Designing a minibinder against a gammaproteobacterial STAS domain

The site on this target, a STAS domain-containing protein from unclassified Gammaproteobacteria, posed a problem of mixed chemistry. Its largely helical surface set nonpolar side chains among polar and charged ones. A partner had to cover the nonpolar patches without stranding polar groups away from water or forcing like charges together.

The target sequence: MTEGKTADAADDGGGGRLVLPESLTIGEVGNYHEVLVRHLDRQSEVHIDGQALEVVDGAGMQLLLAFVKDAVSRSLPVNWIGASPRLLGSARQLGVSSAMQLDQLQNTH

The starting binder, a helical design of 81 residues: SMKEPIKEAAENLYPEAKKNLEIVKSGKDTSPEALRALKNAVINFRKWVQTFQGIFTKKERKILKKKIKEVSKEARKVLGQ

Structure prediction before any mutation:
């Protein structure tokens, strides 16, 4: 049994965090949607590490927005551990920083 | 569930494709950047609906397939494909 950090996205135990991949674009959103759904089903709060995300398009951003909206609809706290400059810039460009709760990171430049 | 935000994204992607189509179709902007933006907007709309088709009802899929066909046909005309 390979417990621990190698199953962080598939292990929805209460201590797990969601680590975003380096790339999330239209070609990847279907598979990643399954990861996100499984993560939400077992959480009492959501911790997202977006520091690795370097390549994202509008579809990837829509999927992440959908994830945060679902977490909010379930009254789960959303805590961003961090976010890459690309993720923050894309959210600002689309005007969705607040809806994605990325404003909690805005004072970090 | 993520179903509602995913449906909402489709509601945003269709008018985005239509907006890019009208920009090019009207001649307002026919630069390579505008043509690429139109192509990408249509691809994103089509692939989003295909990827998440199981989330939509049968009635919704019928409507969305018509919209995809319409915007794709119009885009091919203005892109020369």
């Amino acid at each position: 049994m390979t417990e621990g950090k190698t199953a962080d996205a598939a292990d929805d135990g209460g201590g797990g965090r969601l680590v975003l991949p380096e790339s999330l674009t239209i070609g990847e959103v279907g598979n990643y949607h399954e990861v996100l759904v499984r993560h939400l089903d077992r959480q009492s709060e959501v911790h997202i590490d977006g520091q690795a995300l370097e390549v994202v398009d509008g579809a990837g951003m829509q999927l992440l927005l959908a994830f945060v909206k679902d977490a909010v609809s379930r009254s789960l706290p959303v805590n961003w551990i961090g976010a890459s400059p690309r993720l923050l810039g894309s959210a600002r460009q689309l005007g969705v920083s607040s809806a994605m709760q990325l404003d909690q990171l805005q004072n970090t430049h | 569930s993520m179903k509602e935000p995913i449906k909402e994204a489709a509601e945003n992607l269709y008018p985005e494709a239509k907006k890019n189509l009208e920009i090019v179709k009207s001649g307002k902007d026919t630069s390579p950047e505008a043509l690429r933006a139109l192509k990408n907007a249509v691809i994103n709309f089509r692939k989003w609906v295909q990827t998440f088709q199981g989330i939509f009802t049968k009635k919704e899929r019928k409507i969305l397939k018509k919209k995809i066909k319409e915007v794709s046909k119009e885009a091919r005309k203005v892109l020369g494909q």

All structures and binding outcomes described here came from computation, and none was measured.

In the starting model, binder Met2 lay against the target's His33, Leu36, Ala66, Phe67 and Asp70, and its backbone hydrogen-bonded to Asp70. Further along the binder's first helix, Glu8 formed a salt bridge with target Lys69, while the second helix presented Lys47, Trp48 and Phe52. A script chose mutations in the binder, and each variant was compared with the parent sequence, meaning the best design up to that point.

Variant 1. Lysine was put in place of Glu70, a residue of the binder's third helix with no lasting target contact. The mutation was predicted to be beneficial, and the variant became the parent sequence. Lys70 made no lasting contact either, so the interface did not explain the gain. Reversing a charge may have altered the binder's overall electrostatics or helix stability.

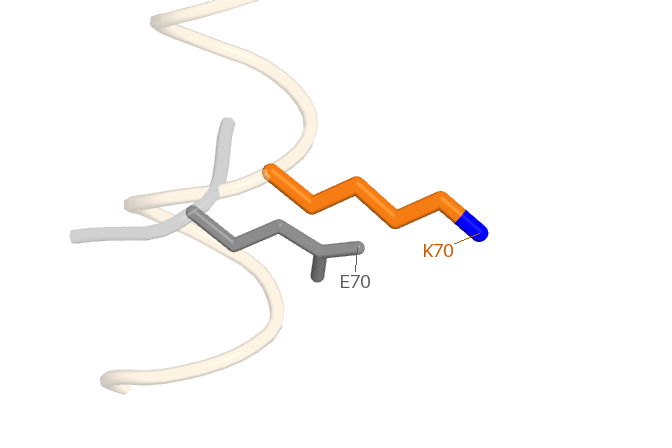
Lysine (orange) in place of Glu70 (gray), with no target residue near enough to draw in the blue used for the target in close-ups. Dashes in these pictures mark polar contacts in a single prediction; the text counts only contacts that most of the models share.

Variant 2. Glutamine in place of Pro5 was paired with aspartate in place of Asn44. The proline had rested on target Ala66 and Lys69, and the asparagine had grazed target Ile26, Asp57, Gly58 and Ala59. The pair came out far behind in the prediction. Gln5 added contact with target Asp70 and binder Met2 reached target Leu40, but Asp44 held nothing steadily. Binder Glu8 lost its salt bridge, and Trp48 let go of target Val29 and Leu63. Repulsion between the new aspartate and target Asp57 may have contributed, though neither mutation was isolated.

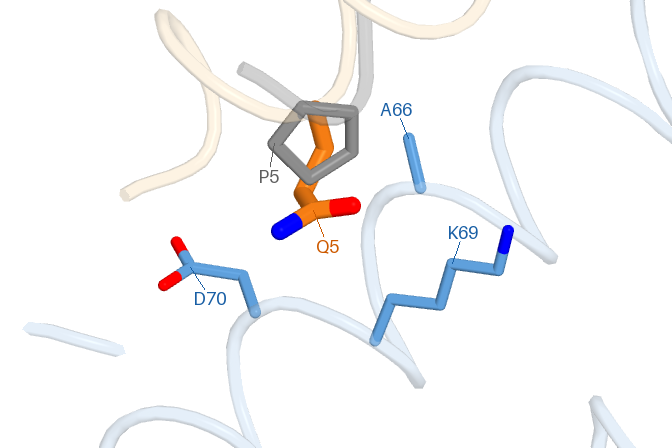
Glutamine in place of Pro5, with target Ala66, Lys69 and Asp70.

Variant 3. This variant carried threonine in place of Asn12, isoleucine in place of Asn44 and arginine in place of Phe52. Asn12 had brushed target Gln62, Asn44 the area around target Asp57, and Phe52 had covered target Val29, Gly30 and His33. It was greatly inferior by the score, and no reliable binding arrangement emerged. Putting a charged side chain on a largely nonpolar patch was a plausible cause, but the other mutations could have shared the blame.

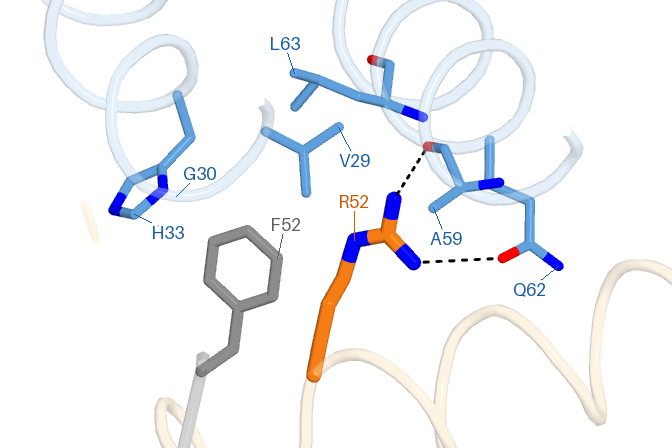
Arginine in place of Phe52, with target residues including Val29, Gly30 and His33.

Variant 4. The first helix received isoleucine in place of Glu8, the partner of target Lys69, and alanine in place of Glu16, which had no regular target contact. Together they were predicted to be deleterious. Neither new residue engaged the target steadily. Isoleucine cannot pair with a lysine's charge, so the missing salt bridge was the likeliest explanation.

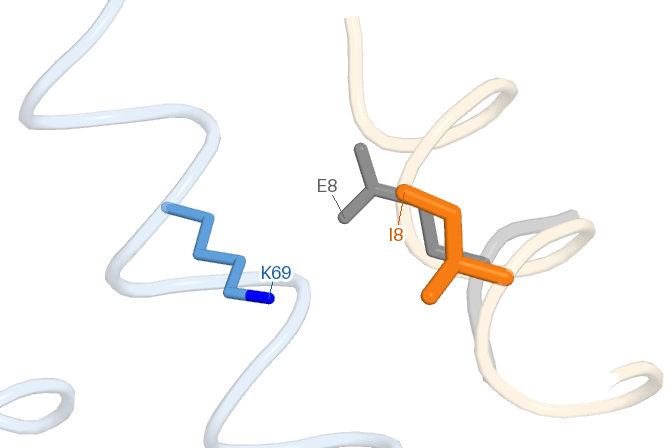
Isoleucine in place of Glu8, with target Lys69.

Variant 5. The second helix received glutamine in place of Asn44 and tyrosine in place of Trp48. Asn44 had only skimmed the target, whereas Trp48 had spanned target Val29, Ala59, Gln62 and Leu63. The prediction put this variant far behind. Gln44 hydrogen-bonded to target Asp57, but Tyr48 lay only against target Ile26. A single ring probably could not cover the surface that tryptophan's fused rings had covered, and the new hydrogen bond did not rescue the pair.

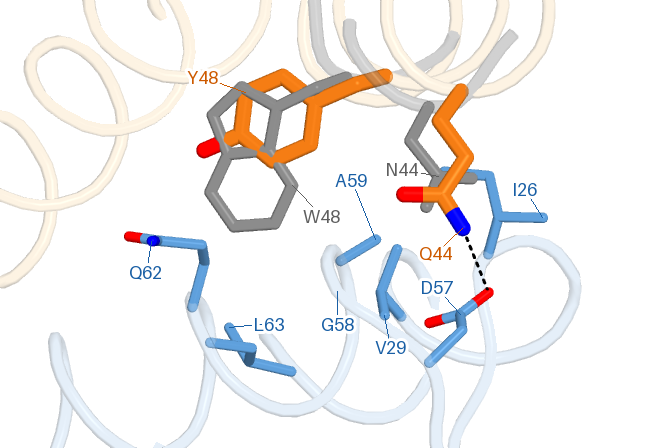
Tyrosine in place of Trp48 and glutamine in place of Asn44, with target residues including Ile26, Val29, Asp57, Gln62 and Leu63.

Variant 6. The sole mutation was phenylalanine in place of Pro5, which had sat on target Ala66 and Lys69. It was predicted to be strongly deleterious. Phe5 kept both contacts and reached target Asp70, while binder Met2 picked up target Leu40. However, the backbone of binder Ser1 lost its hydrogen bond to Asp70. In this sequence, the bulky ring may have displaced the start of the chain.

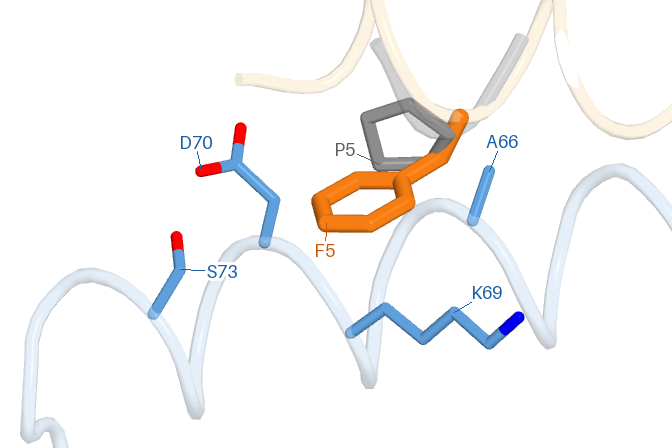
Phenylalanine in place of Pro5, with target Ala66, Lys69, Asp70 and Ser73.

Variant 7. Tyrosine in place of Ser1 and glutamine in place of Pro5 came with threonine in place of Phe52. The old residues had, respectively, bonded through the backbone to target Asp70, rested on target Ala66 and Lys69, and covered target Val29, Gly30 and His33. By the score the variant was far inferior, and its position on the target was uncertain. Threonine was probably too small to replace the ring, although the other mutations may also have mattered.

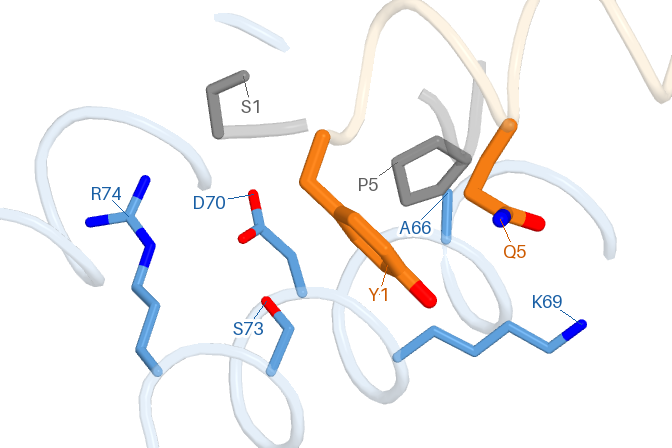
Glutamine in place of Pro5 and tyrosine in place of Ser1, with target Ala66, Lys69, Asp70, Ser73 and Arg74.

Variant 8. Lysine in place of Ser1 and phenylalanine in place of Pro5 came with isoleucine in place of Thr51. Ser1 had bonded to target Asp70, Pro5 had touched target Ala66 and Lys69, and Thr51 had just reached target Val29 and Gly30. The combination came out ahead in the prediction and became the parent sequence. Lys1 retained the backbone bond, Phe5 extended across target Ala66, Lys69, Asp70 and Ser73, and Ile51 met target Ile26. Binder Asn12 now packed against and hydrogen-bonded to target Gln62, and binder Asn44 settled on target Ala59. Since Phe5 alone had fared badly, its effect apparently depended on Lys1, Ile51 or both, perhaps through a small change in how the helices were seated.

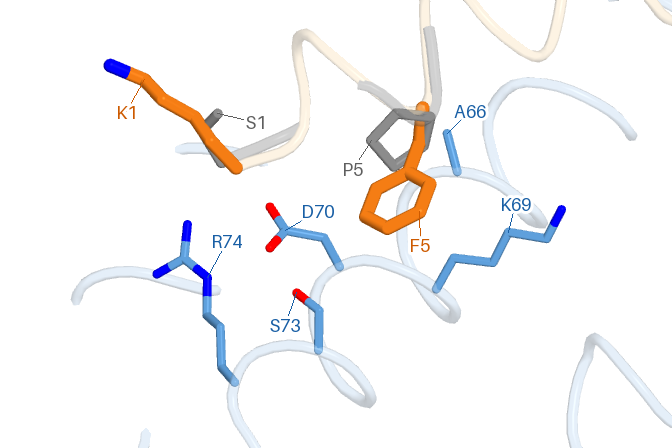
Phenylalanine in place of Pro5 and lysine in place of Ser1, with target Ala66, Lys69, Asp70, Ser73 and Arg74.

Variant 9. The mutations were threonine in place of Ile6, glutamine in place of Glu8 and threonine in place of Asn44, whose target partners had been His33, Lys69 and Ala59, respectively. The set was predicted to be deleterious. All those partners were retained, and Thr6 even added a hydrogen bond to His33, but Gln8 offered Lys69 only a hydrogen bond. Losing the charge pair may have been costly, as may introducing threonines, which suit helices poorly.

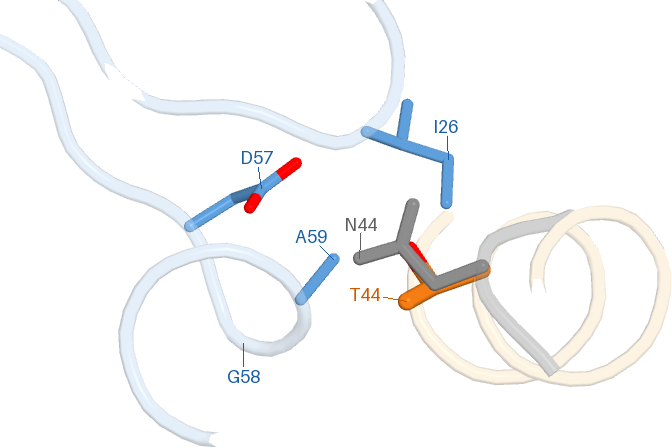
Threonine in place of Asn44, with target Ile26, Asp57, Gly58 and Ala59.

Variant 10. Lysine went in place of Pro15 in the first helix, and glutamate in place of Arg36 in the second. Neither original residue had touched the target consistently. This variant was superior by the score and took over as the parent sequence. The new residues also lacked steady contacts, leaving no direct explanation. Proline has no backbone amide hydrogen to donate within a helix, so removing it may have steadied the fold, though the charge changes could also have helped.

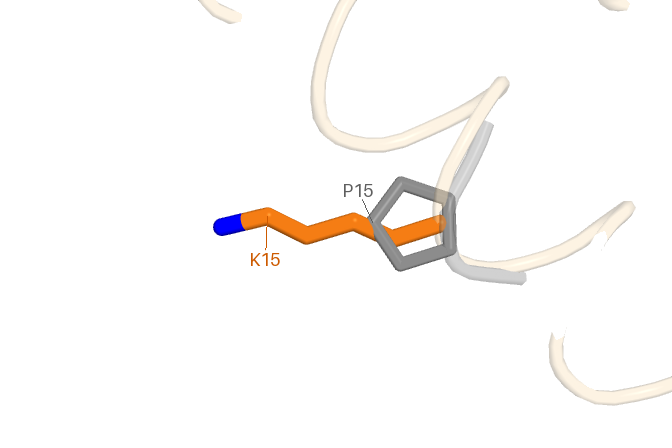
Lysine in place of Pro15, with no target residue near enough to draw.

Variant 11. Serine in place of Glu8 and leucine in place of Ala9 were combined with arginine in place of Lys47. The originals had paired with target Lys69, rested on target Gln62 and leaned on target Ile26, respectively. The variant fell far behind in the prediction, and the model could not place it confidently. Serine removed the charge needed for the salt bridge and leucine may have crowded Gln62, but the effects could not be separated.

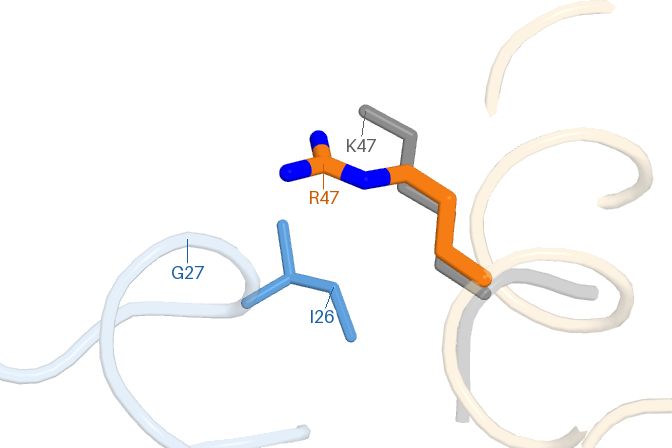
Arginine in place of Lys47, with target Ile26 and Gly27.

Variant 12. Isoleucine was put in place of Leu13, which by then lay against target Gln62. The mutation was predicted to be neutral, and the parent sequence was retained. Ile13 kept that contact, and binder Asn44 gained one with target Ile26. The position seemed to accept either of these similarly sized nonpolar side chains.

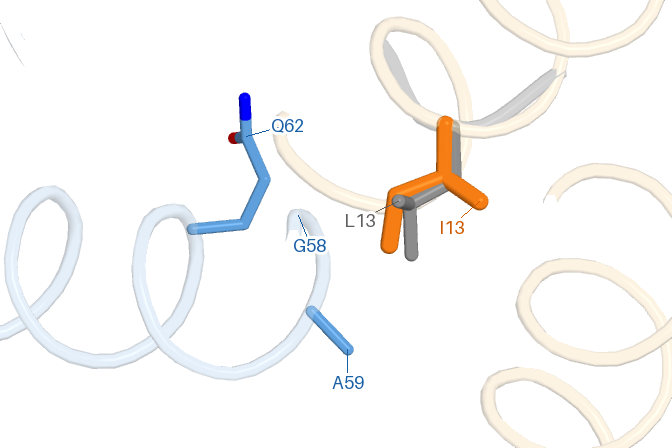
Isoleucine in place of Leu13, with target Gly58, Ala59 and Gln62.

Variant 13. Tyrosine in place of Glu8 accompanied isoleucine in place of Phe52, altering the partner of target Lys69 and the ring over target Val29, Gly30 and His33. The pair was predicted to be highly deleterious. Tyr8 scarcely reached Lys69 and Ile52 kept only Val29, while binder Met2 gained target Leu40. Besides the lost salt bridge, the contacts suggested that nonpolar character was not enough at position 52. A flat ring can lie over a glycine in a way that a branched side chain cannot.

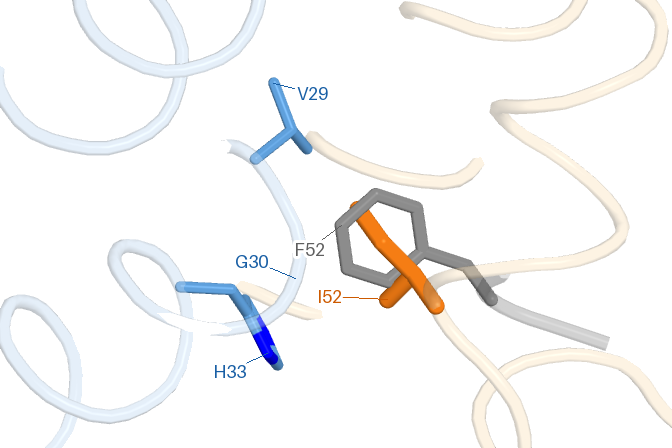
Isoleucine in place of Phe52, with target Val29, Gly30 and His33.

Variant 14. This variant had glutamine in place of Ala9, phenylalanine in place of Trp48 and serine in place of Ile55. Ala9 had touched target Gln62, Trp48 had stretched over target Ile26, Val29, Ala59, Gln62 and Leu63, and Ile55 had grazed target His33. It proved much inferior by the score, with no dependable model of the complex. Shrinking the central aromatic residue and enlarging the alanine were both plausible causes, in keeping with earlier variants at those positions.

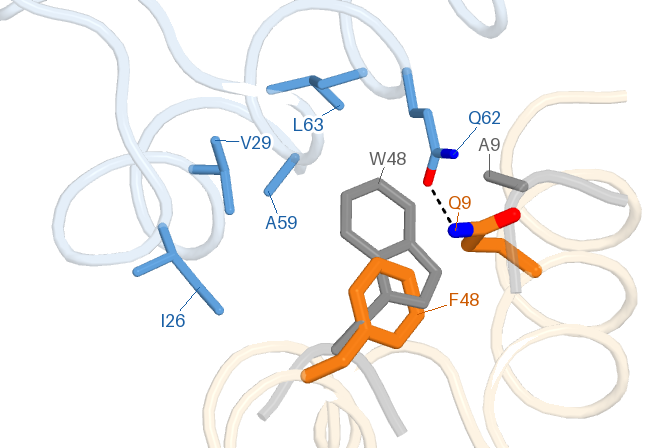
Phenylalanine in place of Trp48 and glutamine in place of Ala9, with target Ile26, Val29, Ala59, Gln62 and Leu63.

Variant 15. Aspartate went in place of Lys1, and isoleucine in place of Phe5. In the current parent sequence, Lys1 had lain against target Arg74 despite their like charges, and Phe5 had covered target Ala66, Lys69, Asp70 and Ser73. The variant came out far behind in the prediction. The backbone of Asp1 hydrogen-bonded to Asp70 and Ser73, but Ile5 fell short of Ser73 and binder Met2 lost its contact with target Val37. The lost packing may have outweighed any relief of repulsion, or the aspartate may have sat poorly beside acidic Asp70.

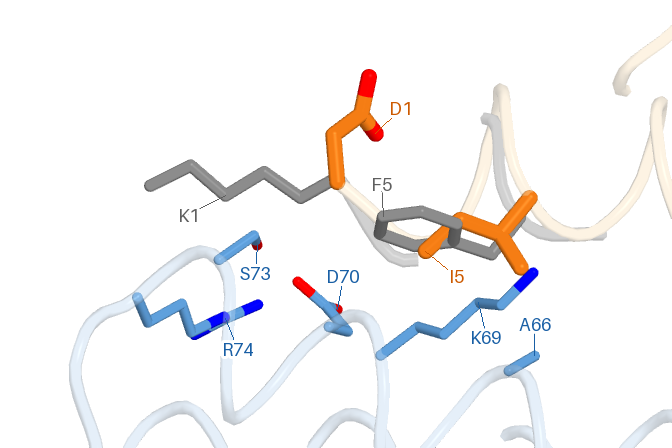
Isoleucine in place of Phe5 and aspartate in place of Lys1, with target Ala66, Lys69, Asp70, Ser73 and Arg74.

Variant 16. Arginine in place of Lys47, which had leaned on target Ile26, was joined by tryptophan in place of Phe52, which had covered target Val29, Gly30 and His33. The combination was inferior by the score. Arg47 still met Ile26, but Trp52 lost Val29, and binder Met2 exchanged target Val37 for Leu40. The larger ring may have fitted less closely, although an effect of the arginine could not be excluded.

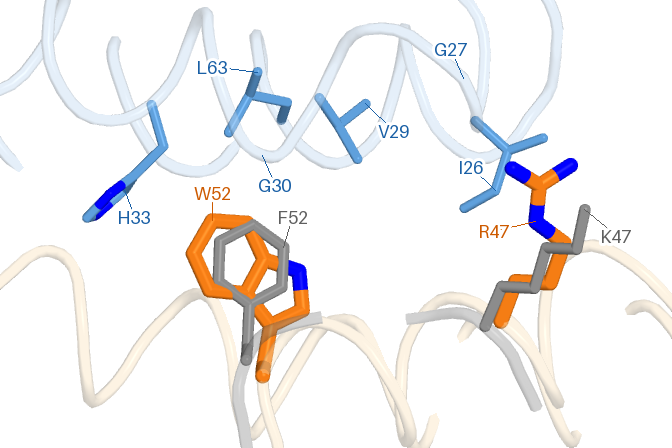
Tryptophan in place of Phe52 and arginine in place of Lys47, with target residues including Ile26, Val29, Gly30 and His33.

The best design overall was variant 10, which was far superior to the start by the score and had a confidently modelled interface. It carried forward Lys70, then Lys1, Phe5 and Ile51, and finally Lys15 and Glu36.

Its sequence: KMKEFIKEAAENLYKEAKKNLEIVKSGKDTSPEALEALKNAVINFRKWVQIFQGIFTKKERKILKKKIKKVSKEARKVLGQ

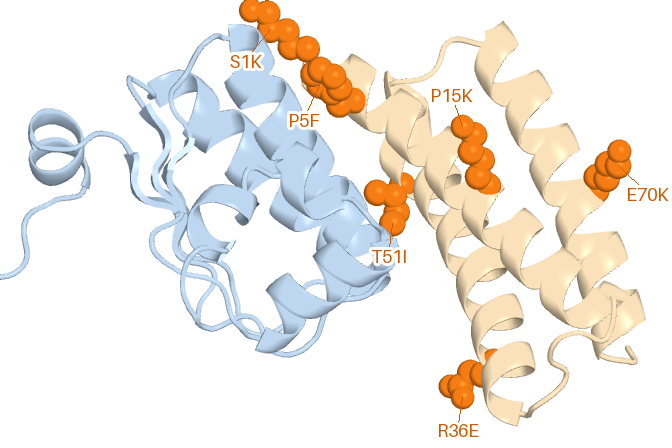
The final complex, with the target pale blue, the binder pale orange and the side chains that differ from the start as orange spheres.

The predictions favored a nonpolar core on the binder's second helix: a large Trp48 over target Ile26, Val29, Ala59, Gln62 and Leu63, and a flat Phe52 over target Val29, Gly30 and His33. Binder Lys47 and Ile51 flanked this core at target Ile26, with Asn44 on target Ala59. On the first helix, flexible Met2, which was never varied, lay among target His33, Leu36, Val37, Ala66 and Phe67, with binder Ile6 also on His33. The favored designs kept acidic Glu8 opposite target Lys69, and met target Gln62 with a small Ala9, a hydrogen-bonding Asn12 and leucine or isoleucine at position 13. Phe5 was favored only in the company of Lys1 and Ile51, and some gains came from positions without steady target contact.

The predictions disfavored variants that replaced Trp48, Phe52 or Asn44, removed the charge of Glu8, enlarged Ala9 or put arginine in place of Lys47, although each of these was tested only alongside other mutations. In these models, the target rewarded well-fitted packing with the salt bridge intact, and a new hydrogen bond was not enough to make up for losing either.